The surface considered here, on a probable 2-phosphosulfolactate phosphatase from Bacilli, poses a problem of mixed chemistry. Its helices and loops place aliphatic and aromatic side chains among glutamates, lysines and other polar residues. A binder must cover nonpolar area without stranding a charge or hydrogen-bonding group away from water.

Target sequence: MTKIHLLMKKEEMNQQKLSGNKTVVVFDILLATSTITATLEFGAKEVIPVLNGKEAVEISEGIKNNEAILIGEYNGATLDGFHSPNPLALRSVVNKKTIILSTTNGTIALKNAQAAKKVYAASILNSKSVVNHIRQTYDDETIILVCAGSFGHFNIEDFYGAGYFIDCLLSESIQLEMTDSSLAALHFYRSFKEKEIEILAESRVGKMMVNYGFEAELHFVSQKSIFNVVPMMENGKRIVDVKLSEKTAF

The binder is a nanobody (VHH) of 123 residues, with the starting sequence: QVKLEESGGGSVQAGGSLRLSCAASGHISKFGIFGWFRQVPGKEREGVARILTIVDLGWYADSVRDRFTISQDNAKNTVYLQMNSLKLEDTAIYYCTLIQYYFTRRVTREEVWGQGTQVTVSS

Numbering runs sequentially along each chain and does not follow an antibody scheme. All structures are computed, and every binding outcome is a prediction from the modeled interface, not a measurement. Each candidate carries one substitution and is compared with the parent sequence, meaning the best design up to that point. The first parent is the starting nanobody, which cannot be placed reliably on the target.

## Candidate 1: V107F

Following V107F in CDR3, the target is predicted to be bound less well than by the parent sequence. The substitution replaces a small branched side chain with an aromatic ring. Neither version has a dependable binding geometry, so contacts cannot explain the loss. The binder keeps V107.

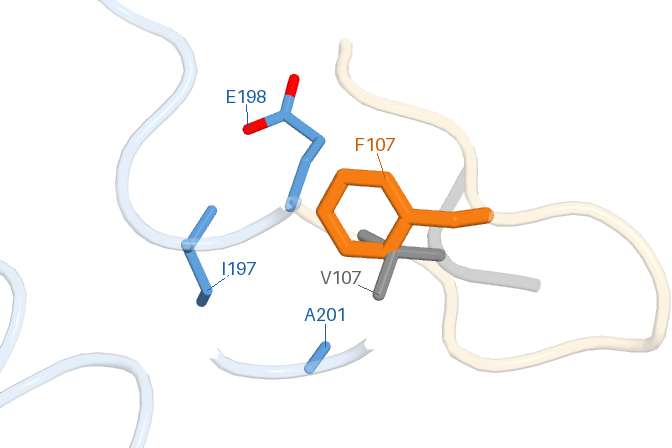
Close-up of V107F, with the old side chain in gray, the new one in orange and target residues I197, E198 and A201 in blue. Each close-up shows one of several predicted models, with close polar atoms joined by dashes; the text goes by what most predictions agree on, which may be fewer bonds.

## Candidate 2: Y101E

The computed reading of Y101E, also in CDR3, is a probable loss in affinity. An aromatic residue gives way to a negatively charged one, and the complex remains poorly defined. No particular interaction can be held responsible, and Y101 stays in the parent sequence.

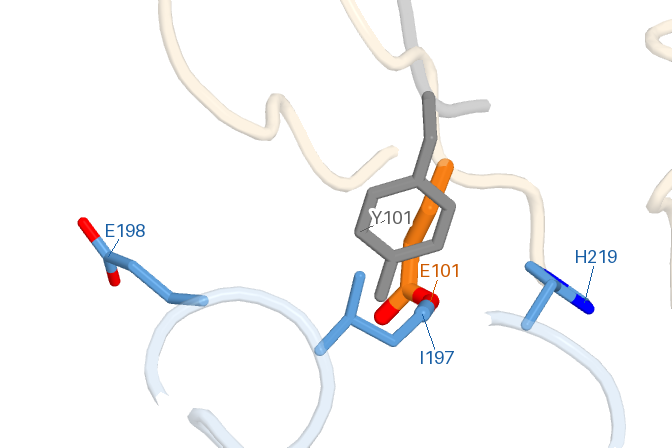
Close-up of Y101E with target residues I197, E198 and H219.

## Candidate 3: L57I

Against the parent sequence, the CDR2 variant L57I is predicted to bind more tightly. The nanobody now adopts a credible pose, in which I57 rests against target F42, R91 and F220. Two aromatic rings and the aliphatic stem of an arginine make a natural setting for a hydrophobic side chain. Isoleucine branches closer to the backbone than leucine and may fit this patch better, although there is no reliable leucine pose for comparison. L57I is carried forward.

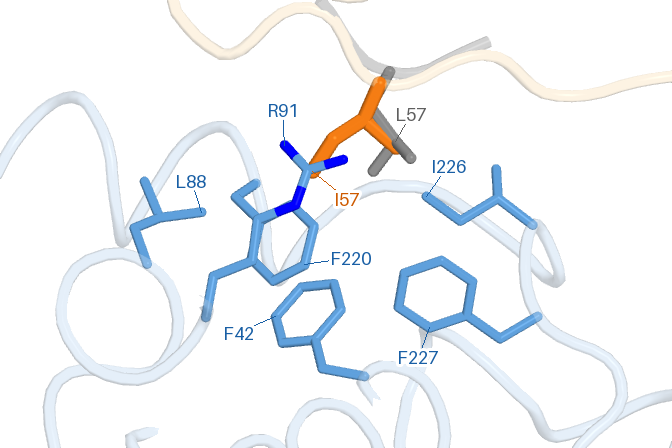
Close-up of L57I with target residues F42, L88, R91, F220, I226 and F227.

## Candidate 4: F103D

The F103D substitution in CDR3 sharply reduces predicted affinity for the target. In the parent sequence, F103 lies against target I197 and E215, whereas the aspartate variant loses its defined pose altogether. The likely cost is twofold: a broad nonpolar surface disappears, and a carboxylate arrives where it would face a glutamate. F103 is retained.

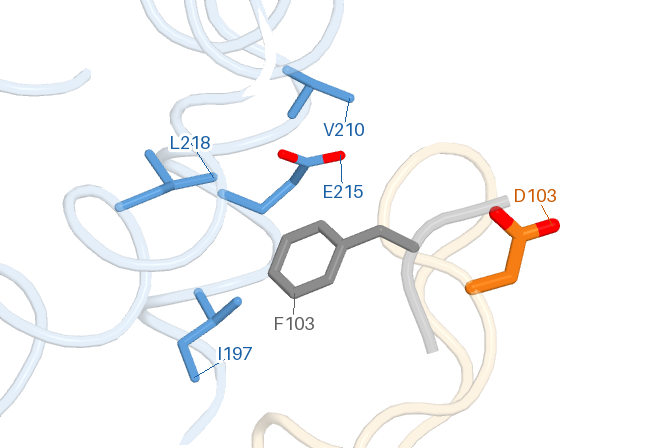
Close-up of F103D with target residues I197, V210, E215 and L218.

## Candidate 5: Y101V

In the model, Y101V seems to help binding. Valine contacts the same target residues as tyrosine, I197 and H219, while binder R109 gains a salt bridge to target E198. One interpretation is that the smaller side chain preserves the local nonpolar contact and lets the rest of CDR3 settle more favorably. Y101V joins L57I in the parent sequence.

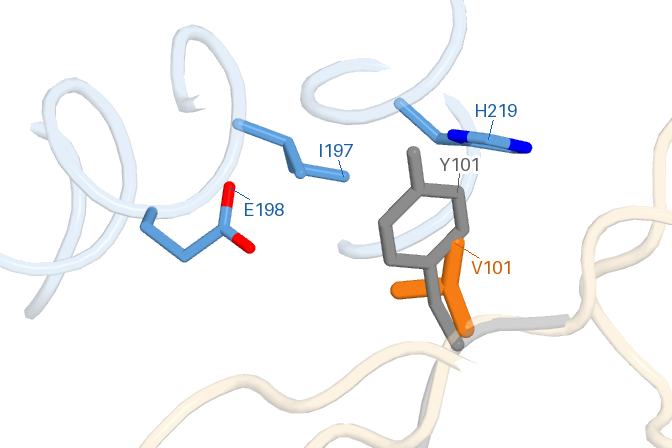
Close-up of Y101V with target residues I197, E198 and H219.

## Candidate 6: I57Q

With I57Q, the modeled association with the target seems to deteriorate. Glutamine forms a hydrogen bond to target R91 but gives up the packing of isoleucine against F42, R91 and F220. Elsewhere, binder F31, L52 and V55 gain contacts with target H219, Q223 and F220, respectively, and binder W59 leaves Q223. The new interactions apparently do not repay the loss of hydrophobic cover on the aromatic patch. The parent keeps I57.

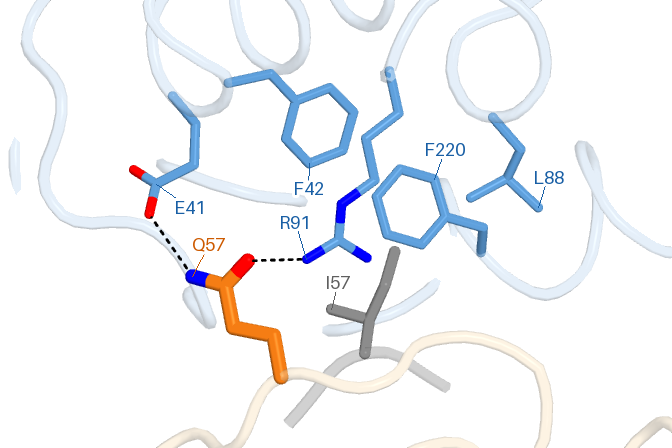
Close-up of I57Q with target residues E41, F42, L88, R91 and F220.

## Candidate 7: V55I

Following V55I in CDR2, the target is expected to be bound about as well as by the parent sequence. V55 contacts target L88 and makes a backbone hydrogen bond to R91. Isoleucine keeps the L88 contact and reaches F220, and binder L52 picks up target Q223, but the hydrogen bond is no longer seen. These changes may roughly cancel. With no clear advantage to isoleucine, V55 remains.

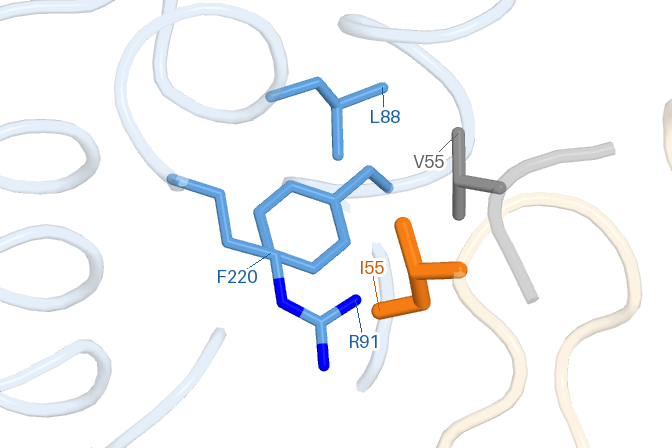
Close-up of V55I with target residues L88, R91 and F220.

## Candidate 8: D56W

For D56W in CDR2, the prediction is a probable loss in affinity. The aspartate only grazes target R91, and the tryptophan finds no persistent partner on the target. Such sparse contacts do not settle the cause. Aspartate may offer a weak attraction to the arginine or support the shape of the loop, whereas the indole adds bulk without covering target surface. D56 is kept.

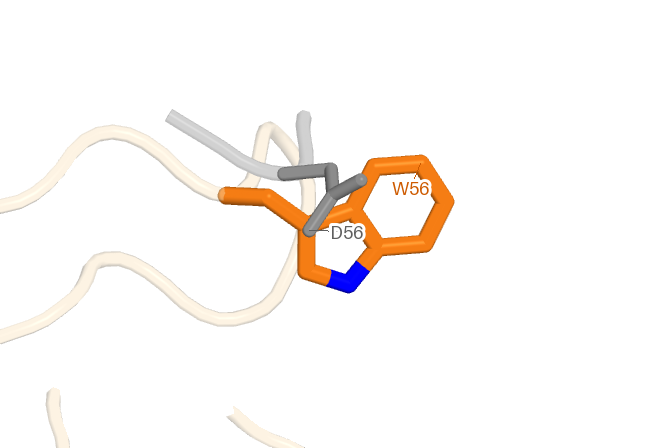
Close-up of D56W, with no target residue near enough to be drawn.

## Candidate 9: V101R

Relative to the parent sequence, the V101R variant is predicted to bind far more weakly. Valine sits against target I197 and H219, but with arginine the complex can no longer be modeled with confidence. A positive charge might look suitable for a site so rich in glutamate. Glutamate at this position was also unfavorable, however, which suggests that the immediate surroundings accept neither charge readily. V101 stays.

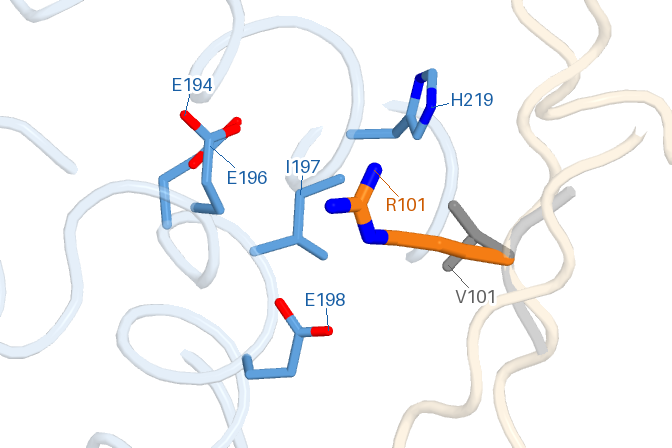
Close-up of V101R with target residues E194, E196, I197, E198 and H219.

## Candidate 10: L52I

The L52I substitution in CDR2 enhances predicted affinity for the target. Leucine contacts target H219 and F220, while isoleucine lies against Q223. The neighbors adjust as well: binder F31 meets target H219, and binder R50 forms a hydrogen bond to the backbone of target K224. Meanwhile, binder I54 and W59 lose their respective contacts with target A216 and Q223. Because the two isomers are equal in size, the gain plausibly comes from shape and a reseating of the loops, though no single contact accounts for it. L52I is carried forward.

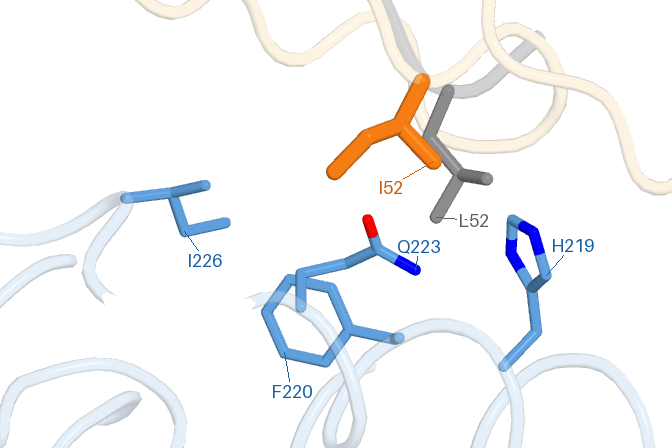
Close-up of L52I with target residues H219, F220, Q223 and I226.

## Candidate 11: I33V

By the computed comparison, I33V in CDR1 seems to help binding. I33 presses against target H219, whereas the shorter valine only brushes H219 and Q223. Direct contact thus becomes lighter and does not itself explain the improvement. Removing a methylene group may relieve crowding near the histidine while keeping the position nonpolar. I33V enters the parent sequence.

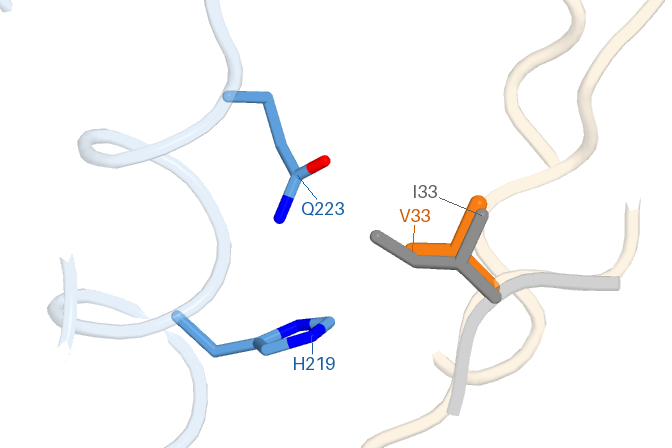
Close-up of I33V with target residues H219 and Q223.

## Candidate 12: V101H

With V101H, the predicted association with the target seems to hold. In the current parent, V101 makes only glancing contact with target I197 and H219, and histidine sits more firmly on I197. Binder I52, V55 and F103 gain contacts with target I226, F220 and L218, respectively. In exchange, binder V107 leaves I197, and the salt bridge from binder R109 to target E198 is lost. A modest, largely uncharged ring appears tolerable here, with added packing perhaps offsetting the losses. The parent retains V101.

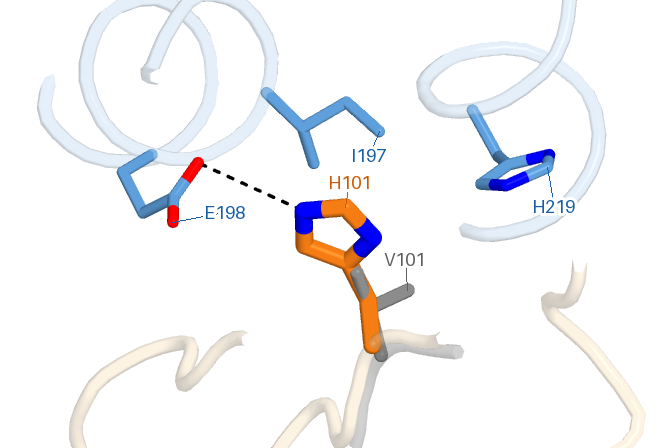
Close-up of V101H with target residues I197, E198 and H219.

## Candidate 13: V33T

Following V33T, the target is predicted to be bound less well than by the parent sequence. Threonine replaces the light contacts of valine at target H219 and Q223 with a hydrogen bond to Q223. The two side chains are nearly the same shape, so the comparison mainly tests polarity. The hydroxyl may cost more to remove from water than its hydrogen bond returns. Taken with the isoleucine result, this points to a small nonpolar residue, and V33 is kept.

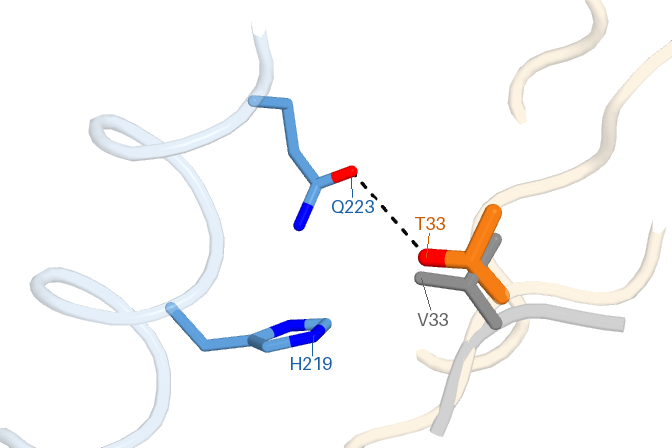
Close-up of V33T with target residues H219 and Q223.

## Candidate 14: W59F

The modeled effect of W59F in CDR2 is a probable loss in affinity. Both aromatic residues lie against target I226, but with phenylalanine, binder I57 loses its contact with target F227. The larger indole may cover I226 more fully and help hold I57 in position. W59 remains in the parent sequence.

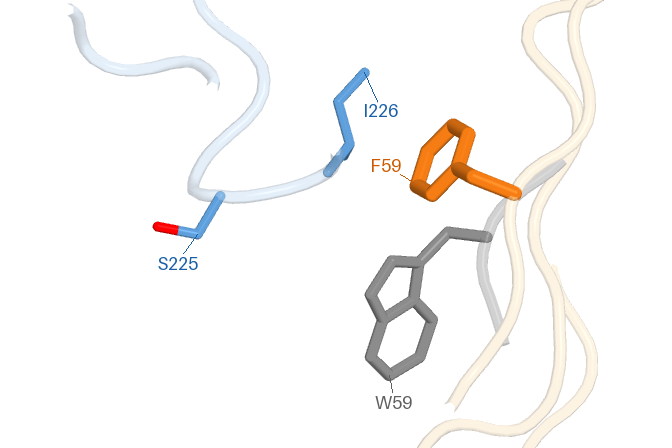
Close-up of W59F with target residues S225 and I226.

## Candidate 15: V101Y

Compared with the parent sequence, the V101Y variant, which restores the starting residue, is expected to bind more weakly. Tyrosine makes fuller contact than valine with target I197 and H219. However, binder V107 loses I197, and binder R109 loses both its salt bridge to target E198 and its hydrogen bond to the backbone of E194. The bulky ring probably displaces the neighboring part of CDR3. Histidine causes some of the same losses, but it gains packing elsewhere that tyrosine does not. V101 is retained.

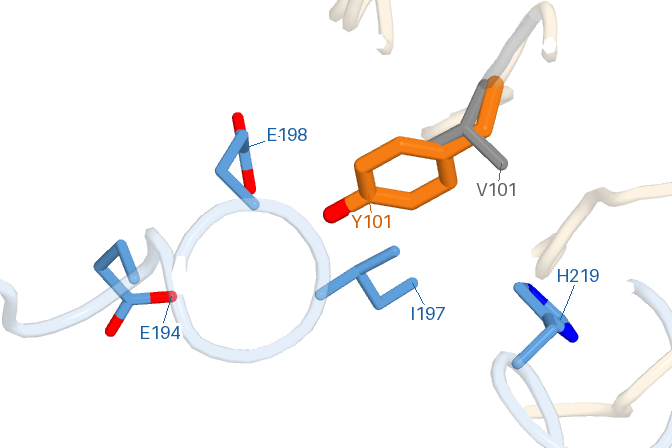
Close-up of V101Y with target residues E194, I197, E198 and H219.

## The resulting design and what the target favors

The best design combines I33V, L52I, L57I and Y101V: QVKLEESGGGSVQAGGSLRLSCAASGHISKFGVFGWFRQVPGKEREGVARIITIVDIGWYADSVRDRFTISQDNAKNTVYLQMNSLKLEDTAIYYCTLIQVYFTRRVTREEVWGQGTQVTVSS

It is predicted to bind far better than the starting nanobody, and its interface is modeled with confidence.

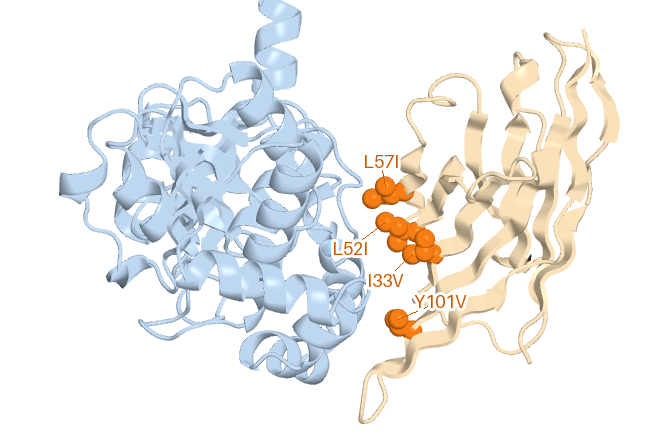
The whole final complex, with the target in pale blue, the binder in pale orange and the side chains that differ from the start as orange spheres.

The predictions favor hydrophobic contacts from both CDR2 and CDR3. In CDR2, I57 covers target F42, R91, F220 and F227, and W59 lies on I226; these positions do best with isoleucine and a large aromatic ring, respectively. Isoleucine is also preferred to leucine at binder position 52, against target Q223. V55 meets target L88 and bonds to R91 through its backbone, and isoleucine serves about equally there.

In CDR3, F103 covers target I197, V210 and E215, where its nonpolar ring is strongly preferred to aspartate. V107 lies on target I197 and E198. Charge is supplied by binder R106, paired with target E202, and by R109, which engages E198 and the backbone of E194. In CDR1, F31 rests on target E215, A216 and H219. The two arginines and F31 were not varied, so their importance is inferred from contacts alone.

Near target H219, the predictions favor restraint: valine at binder position 33, and valine or histidine at 101. They disfavor charge at 101, aspartate at 103, polar replacements at 33 and 57, and a smaller ring at 59. Added bulk also fares poorly as tryptophan at 56, tyrosine at 101 and phenylalanine at 107, although the last was tested only without a reliable pose. At this site, a well-fitted nonpolar side chain tends to be worth more in the models than a new hydrogen bond or a larger residue.